Scientist: The target is thymidylate kinase from a Candidatus Parcubacteria bacterium. What is the site like?

Colleague: It is a largely helical surface, rich in aromatic and aliphatic side chains. The structures and binding changes we discuss are all computed, not measured.

Scientist: The target sequence is MTKPIFIAIEGTDCSGKATQTEKLKQRFIAEGQSTEVFAFPRYGQPACVLVEKYLHGEYGTAIEVGPYAGSMFYAADRYDASFDIRKNLEAGTNVICDRFTSSNMGHQAGKIENLTERDLYLEWLDNFEFKLLNIPRPDKIVFLYVHPEISQKLMAERANKEYLKGKKKDIHEADMDHLMKASNAFLYVAKKYNWIVIDCAPEGELLSIDMIHEMVWKGVNA

The starting binder, a 64-residue minibinder with three helices, is MSEEEKEEFKRVRKELKKYLKKIIKELEEKLKEDPENEEAKIQLKFLVDILYKLNEEDFEDFLR

The predicted pose of the binder on its target:
Amino acid sequence: MTKPIFIAIEGTDCSGKATQTEKLKQRFIAEGQSTEVFAFPRYGQPACVLVEKYLHGEYGTAIEVGPYAGSMFYAADRYDASFDIRKNLEAGTNVICDRFTSSNMGHQAGKIENLTERDLYLEWLDNFEFKLLNIPRPDKIVFLYVHPEISQKLMAERANKEYLKGKKKDIHEADMDHLMKASNAFLYVAKKYNWIVIDCAPEGELLSIDMIHEMVWKGVNA
Amino acid sequence: MSEEEKEEFKRVRKELKKYLKKIIKELEEKLKEDPENEEAKIQLKFLVDILYKLNEEDFEDFLR
């Protein structure tokens, strides 16, 4: 019997993460492997209520809450989902998570400039979720990397398309410093934990969906 | 793990328990006023489970 694989997919919205997750699922199924997808946070589910309350400011600002408690609210959602994830893995079904613990690692690392404090937080979160809560650990983590300059360009183009279609334009362009900090933090975490990093735009333009999929497929089967 | 790292994680554990106890108390009060609130029952159950795991004496051993 083939051992099931547990994969987490990370990346910015402009990387096509949801599309790549679905293509990876369908590729495993086409190759005869049962595969299920979970997407986090699981908005609308009872166990996701802490995330929803946190995002609405009910526990204070992100600064007041801090990285540890902020991560715990998301961990509760993953903990509840872990029972279904474990059942799938034990049944021989592959699991692909669209975001996982790795999302909190990257986002919170970007807010912790002191590297000693950053590493302490990262090791704490790893132990908290995978040891204390006994959440299954992904076998592979794929980071769909898009350089911040390209990411900023793609977000601006998306906003313009929606405006021209008569929708209200969301012109919330993140400044380059914020994009660089977030990107560098994810790359830092990826190096620390040996994530599979896929450069989705190596020559300044986003690669095709199929080209990125083949890079993902090769990475998870290496 | 250094003694400094162990002390920091004890502080974190205490902080997390403070958040969980506050939320659990709110859910218990909600259930006193509306005992048929199924979402609150589900939320209380899994948050109490997380609090219980944080209360286990071997929590620091997971950080080795």
């Amino acid at each position: 019997m083939t051992k099931p694989i547990f994969i987490a997919i990370e990346g910015t919205d402009c990387s096509g993460k949801a599309t790549q997750t679905e293509k990876l699922k369908q590729r495993f199924i086409a190759e005869g492997q049962s595969t299920e997808v979970f997407a986090f946070p699981r908005y609308g589910q009872p166990a996701c209520v802490l995330v929803e309350k946190y995002l609405h400011g009910e526990y204070g600002t992100a600064i007041e809450v801090g990285p540890y408690a902020g991560s715990m609210f998301y961990a509760a959602d993953r903990y509840d989902a872990s029972f279904d994830i474990r059942k799938n893995l034990e049944a021989g079904t592959n699991v692909i998570c669209d975001r996982f613990t790795s999302s909190n690692m990257g986002h919170q690392a970007g807010k912790i400039e002191n590297l000693t404090e950053r590493d302490l937080y990262l090791e704490w979160l790893d132990n908290f979720e995978f040891k204390l809560l006994n959440i299954p650990r992904p076998d592979k983590i794929v980071f769909l990397y898009v350089h911040p300059e390209i990411s900023q360009k793609l977000m601006a183009e998306r906003a313009n398309k929606e405006y021209l279609k008569g929708k209200k334009k969301d012109i919330h362009e993140a400044d380059m410093d914020h994009l660089m900090k977030a990107s560098n933090a994810f790359l830092y975490v990826a190096k620390k934990y040996n994530w599979i990093v896929i450069d989705c735009a190596p020559e300044g333009e986003l690669l095709s969906i199929d080209m990125i999929h083949e890079m993902v497929w090769k990475g998870v089967n290496a | 793990m250094s003694e400094e790292e162990k002390e920091e994680f004890k502080r974190v554990r205490k902080e997390l328990k403070k958040y969980l106890k506050k939320i659990i108390k709110e859910l218990e009060e909600k259930l006193k006023e509306d005992p048929e609130n199924e979402e609150a029952k589900i939320q209380l159950k899994f948050l109490v489970d997380i609090l219980y795991k944080l209360n286990e004496e071997d929590f620091e051993d997971f950080l080795r």

Each step changes the best design so far and is compared with it. In the binder's first helix, Glu15 only grazes target Val65. What would you expect Glu15Ala to do to binding?

Colleague: Probably weaken it greatly. The variant has no reliably predicted pose, which so slight a contact doesn't explain.

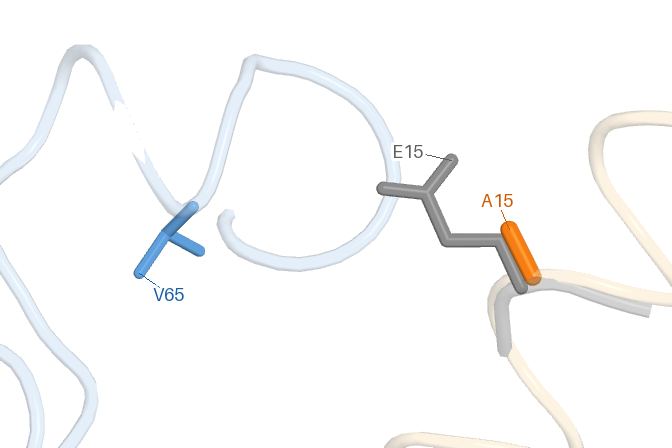
Glu15Ala near target Val65, with the old side chain gray, the new one orange and target residues blue. Only one of the repeated predictions is pictured each time, with dashes for its possible hydrogen bonds; only those that persist from model to model count as bonds in the text.

Scientist: Take Glu15Asp/Leu54Ile, where Leu54, in the second helix, rests on target Leu132. Is the effect enhancing, neutral or detrimental?

Colleague: Detrimental, by prediction. Asp15 brushes target Ala69, and Ile54 shifts to target Phe128. Both substitutions can destabilize a helix, but either could be responsible.

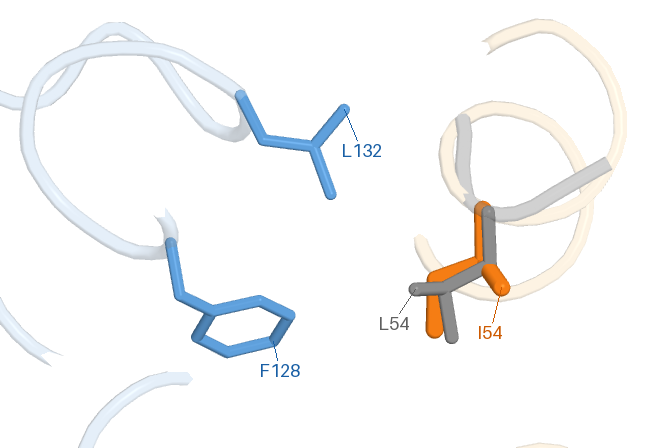
Leu54Ile with target Phe128 and Leu132.

Scientist: Binder Tyr19, in the first helix, lies against target Ala69 and Phe73. Suppose Tyr19Phe were introduced. What would happen?

Colleague: Binding would probably weaken, and the pose becomes uncertain. Only a hydroxyl is removed, and it had no modelled hydrogen bond to the target, so the cause is unclear.

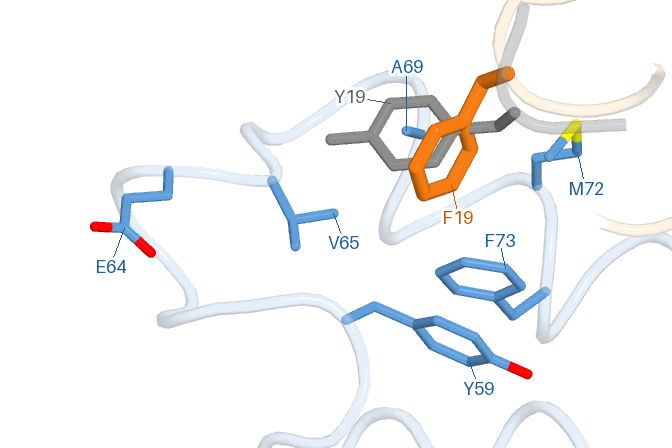
Tyr19Phe amid target Tyr59, Ala69, Met72 and Phe73.

Scientist: One turn back, Leu16 nestles among target Ala69, Met72, Trp124 and Phe128. Is binding better after Leu16Ile?

Colleague: No, it's predicted to be worse. Ile16 keeps Met72 and Trp124 but loses the other two. Branching nearer the backbone probably fits this hydrophobic pocket less well.

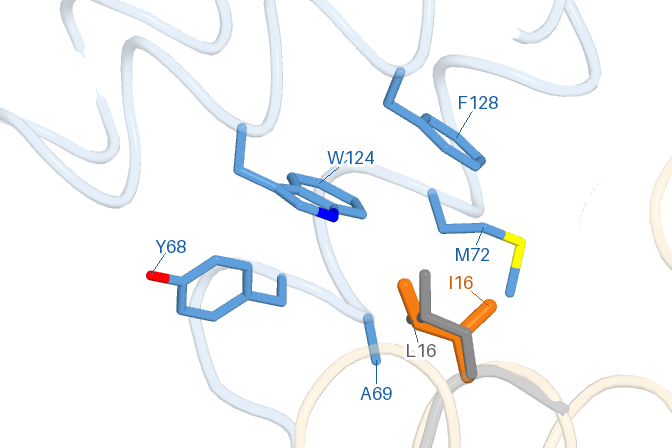
Leu16Ile with target Ala69, Met72, Trp124 and Phe128.

Scientist: What would you expect from Leu16Tyr, in that same pocket?

Colleague: Probably much weaker binding, with no dependable pose. Tyrosine is bulkier and has a polar tip, so the pocket seems to need leucine's particular shape.

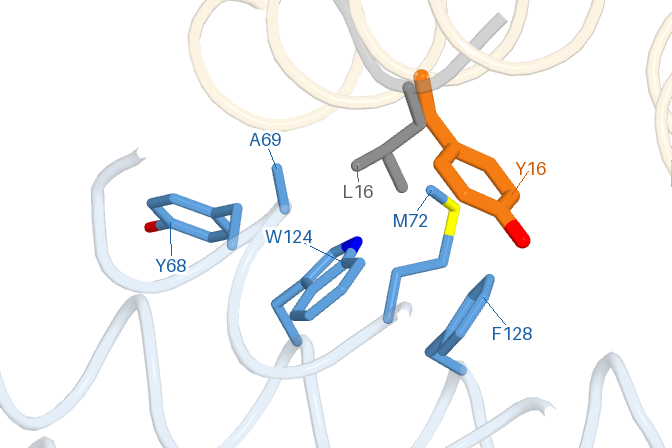
Leu16Tyr laid onto the earlier design's pose, with target Ala69, Met72, Trp124 and Phe128.

Scientist: Earlier in that helix, Phe9 contacts target Leu120 and Trp124. How would you classify Phe9Tyr?

Colleague: As neutral in the prediction. Tyr9 keeps both contacts and hydrogen-bonds to those residues' backbone, perhaps just repaying the cost of taking its hydroxyl out of water. The starting design stays.

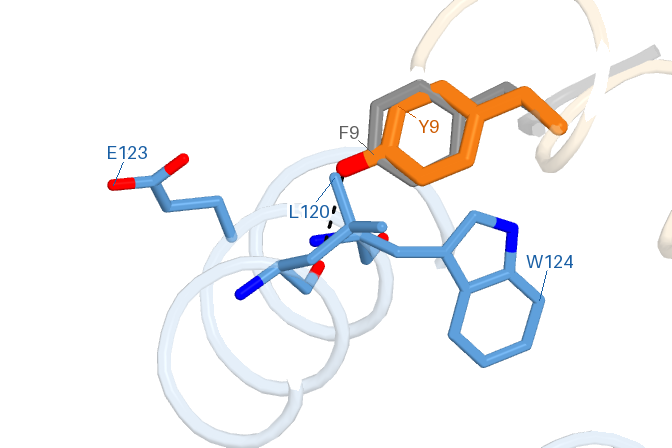
Phe9Tyr beside target Leu120, Glu123 and Trp124.

Scientist: In the second helix, Phe46 sits against target Ala47 and Ala76. Suppose we introduce Phe46Val?

Colleague: Binding would likely improve greatly, making this the best design so far. Val46 touches target Ala76 and Asp80, while binder Ile50 loses target Tyr79. The ring may have been too bulky for the helix to settle comfortably.

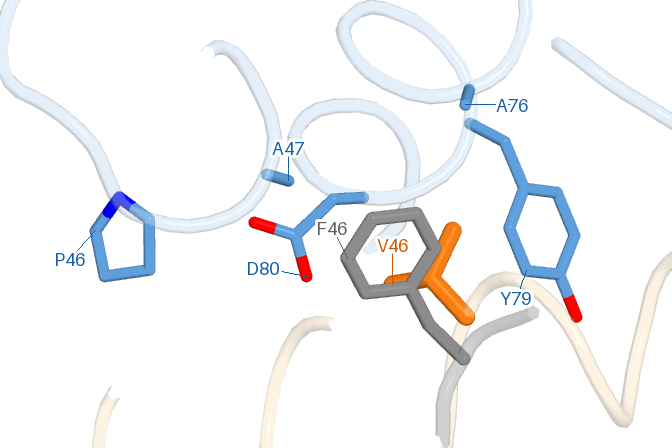
Phe46Val with target Ala47, Ala76, Tyr79 and Asp80.

Scientist: Further along, Ile50 meets target Ala76 and Leu133, and Lys53 meets target Tyr79, Leu132 and Leu133. Is binding better after Ile50Pro/Lys53Arg?

Colleague: It's predicted to be far worse, with no trustworthy pose. Proline breaks a helix's backbone hydrogen bonding, making it the likelier cause, though this pair alone can't establish that.

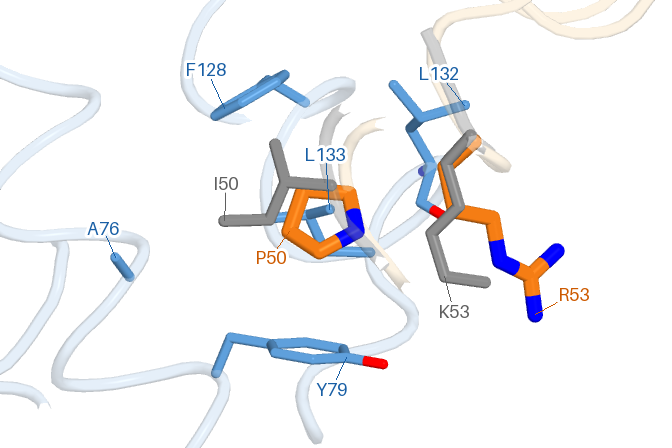
Ile50Pro/Lys53Arg laid onto the earlier design's pose, with target Ala76, Tyr79, Leu132 and Leu133.

Scientist: Binder Glu57, in a loop, has no stable target contact, and Leu63, in the third helix, skims target Asn127. What should Glu57Met/Leu63Ile do?

Colleague: Probably strengthen binding, so both changes carry forward. Met57 reaches target Trp124 and Leu132, while Ile63 lightly touches target Glu123 and Asn127. Binder Leu54 also gains target Phe128, and binder Asp61 makes a backbone hydrogen bond to target Lys131. Methionine plausibly extends the hydrophobic interface, but neither change is tested alone.

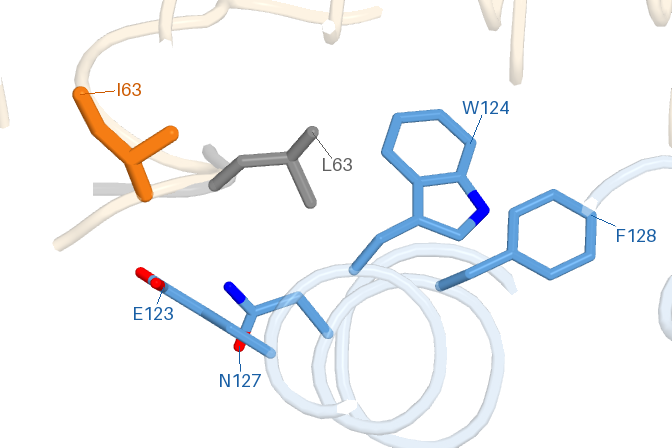
Leu63Ile near target Glu123, Trp124, Asn127 and Phe128.

Scientist: In the second helix, Gln43 hydrogen-bonds to the backbone of target Pro46. Is Gln43Leu enhancing, neutral or detrimental?

Colleague: Predicted neutral, so Gln43 stays. Leucine exchanges that bond for packing against target Ala47, Val49 and Leu50, apparently an even trade.

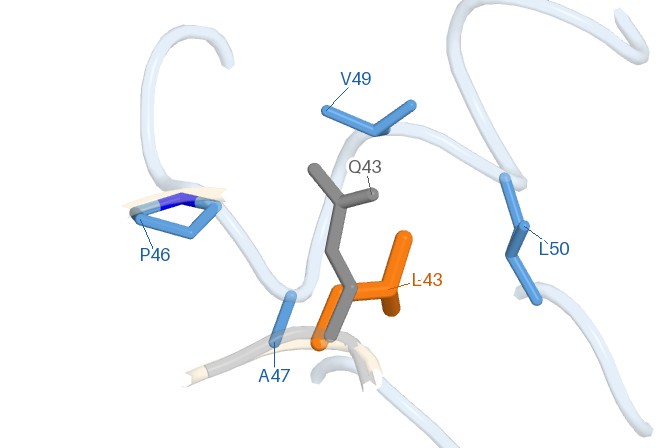
Gln43Leu with target Pro46, Ala47, Val49 and Leu50.

Scientist: At the binder's start, Met1 grazes target Leu120 and Glu123, Glu5 leans on Leu120, and Val12 contacts target Tyr68 and Trp124. Suppose we make Met1Lys/Glu5Gly/Val12Trp?

Colleague: Binding would probably weaken sharply. Trp12 adds target Phe128, but Lys1 and Gly5 make no lasting contact. Binder Glu8 and Phe9 lose Leu120, and Phe9 also loses Trp124. Tryptophan may pry the helix away, or glycine may loosen it.

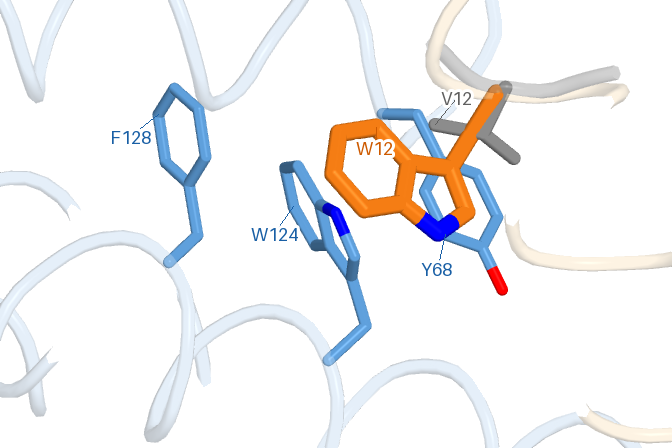
Val12Trp against target Tyr68, Trp124 and Phe128.

Scientist: Leu16 fills its pocket, now including target Tyr68. In the second helix, Ile42 touches target Pro46, and Leu47 touches target Leu50. Is binding better after Leu16Phe/Ile42Asp/Leu47Phe?

Colleague: No, the prediction is much worse. Phe16 gains target Phe73 but loses Tyr68, Ala69 and Trp124. Asp42 puts a charge against Pro46, and Phe47 adds target Val49. Several first-helix contacts rearrange, suggesting crowding, though the blame can't be divided.

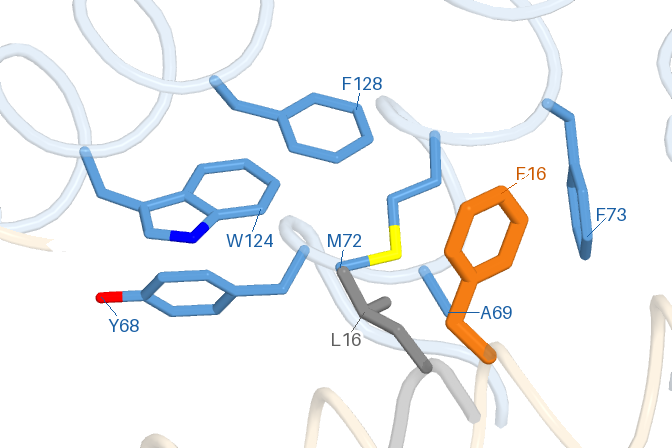
Leu16Phe with target Tyr68, Ala69, Met72, Phe73, Trp124 and Phe128.

Scientist: Phe9 lies on target Leu120 and Trp124, while Asp49, in the second helix, packs against and hydrogen-bonds to target Tyr79. What do you expect from Phe9Leu/Asp49His?

Colleague: Probably no real difference, and neither is kept. Leu9 retains both partners and adds target Tyr68, and His49 preserves both interactions with Tyr79. Gains and losses elsewhere seem to balance.

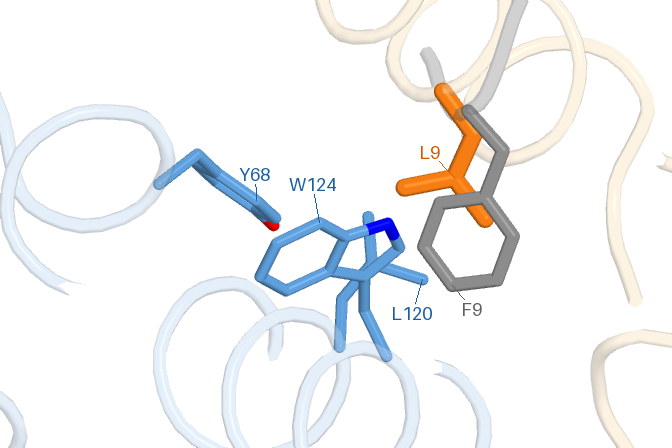
Phe9Leu beside target Tyr68, Leu120 and Trp124.

Scientist: Return to Val12, against target Tyr68 and Trp124. How would you classify Val12Leu?

Colleague: Strongly detrimental, as modelled. Leu12 keeps both partners, yet binder Glu5, Glu8 and Phe9 all lose target Leu120. That echoes the tryptophan variant and suggests that extra bulk here lifts the helix's end off the target.

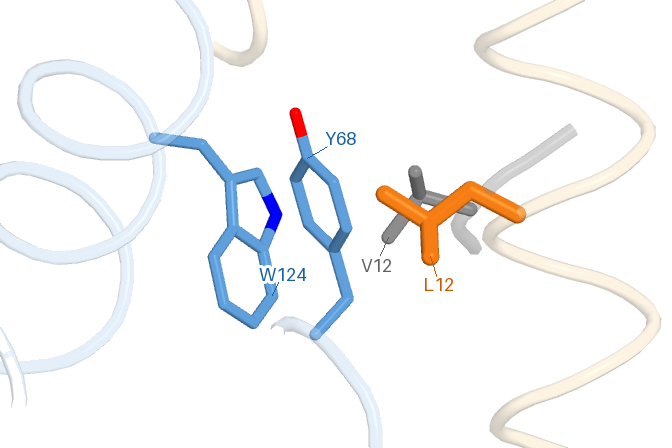
Val12Leu against target Tyr68 and Trp124.

Scientist: Lys53 still lies along target Tyr79, Leu132 and Leu133. Suppose Lys53Arg were introduced alone?

Colleague: Probably little change, so lysine remains. Arg53 loses Tyr79, keeps both leucines and hydrogen-bonds to the backbone of Leu132. Either long side chain seems to serve, which points to proline as the problem in the earlier pair.

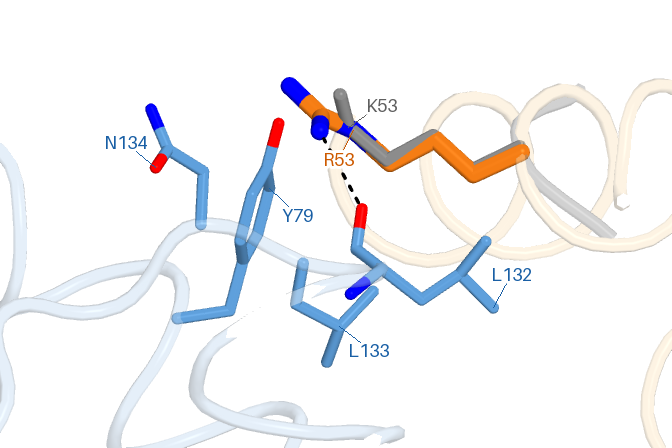
Lys53Arg with target Tyr79, Leu132 and Leu133.

Scientist: In the first helix, Arg13 brushes target Trp124, and Tyr19 contacts target Ala69 and Phe73. The terminal Arg64 grazes target Lys131. Is binding better after Arg13Asn/Tyr19Phe/Arg64Ala?

Colleague: Better, yes, by prediction, and all three are kept. Asn13 hydrogen-bonds to Trp124, and Phe19 adds target Tyr59 and Met72. Ala64 takes over from Asp61 in making a backbone hydrogen bond to Lys131, and losing arginine may ease charge repulsion there. Tyr19Phe alone did worse in the starting design, so either its effect depends on context or the other changes outweigh it.

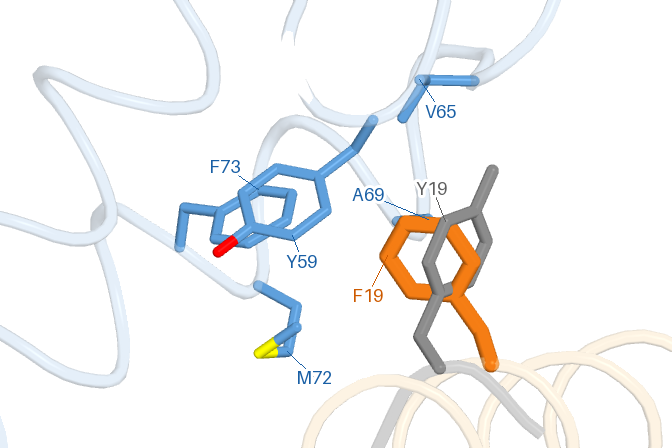
Tyr19Phe with target Tyr59, Ala69, Met72 and Phe73.

Scientist: Which design is best overall?

Colleague: That one, carrying Arg13Asn/Tyr19Phe/Phe46Val/Glu57Met/Leu63Ile/Arg64Ala. It has a confidently modelled interface and is predicted to bind far better than the start.

Its sequence is MSEEEKEEFKRVNKELKKFLKKIIKELEEKLKEDPENEEAKIQLKVLVDILYKLNEMDFEDFIA

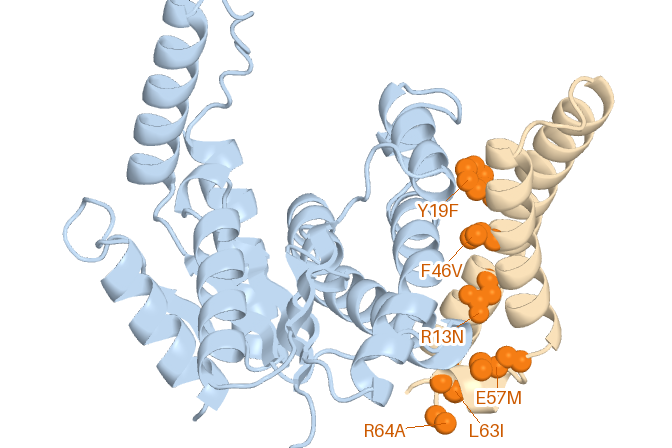
The final complex, with the target pale blue, the binder pale orange and side chains that differ from the start as orange spheres.

Scientist: So what does this target want from a binder?

Colleague: The predictions favor hydrophobic side chains of closely matched size. In the binder's first helix, that means valine at 12 against target Tyr68 and Trp124, leucine at 16 in the pocket around target Met72 and Phe128, and a ring at 19 beside target Phe73. Position 9 tolerates some variety.

In the second helix, they favor a small residue at 46 facing target Ala76, the clearest single gain. Binder Ile50, Leu54, Met57 and Phe62 cover the patch around target Phe128, Leu132 and Leu133. A hydrogen-bonding side chain at 49 suits target Tyr79, and lysine or arginine serves at 53. Asn13, Phe19, Met57, Ile63 and Ala64 are supported only in combination.

The predictions argue against extra bulk at 12 and 16, phenylalanine at 46, proline within the second helix, and shortening Glu15. An added contact or hydrogen bond is no assurance of better predicted binding, especially when neighboring contacts are lost.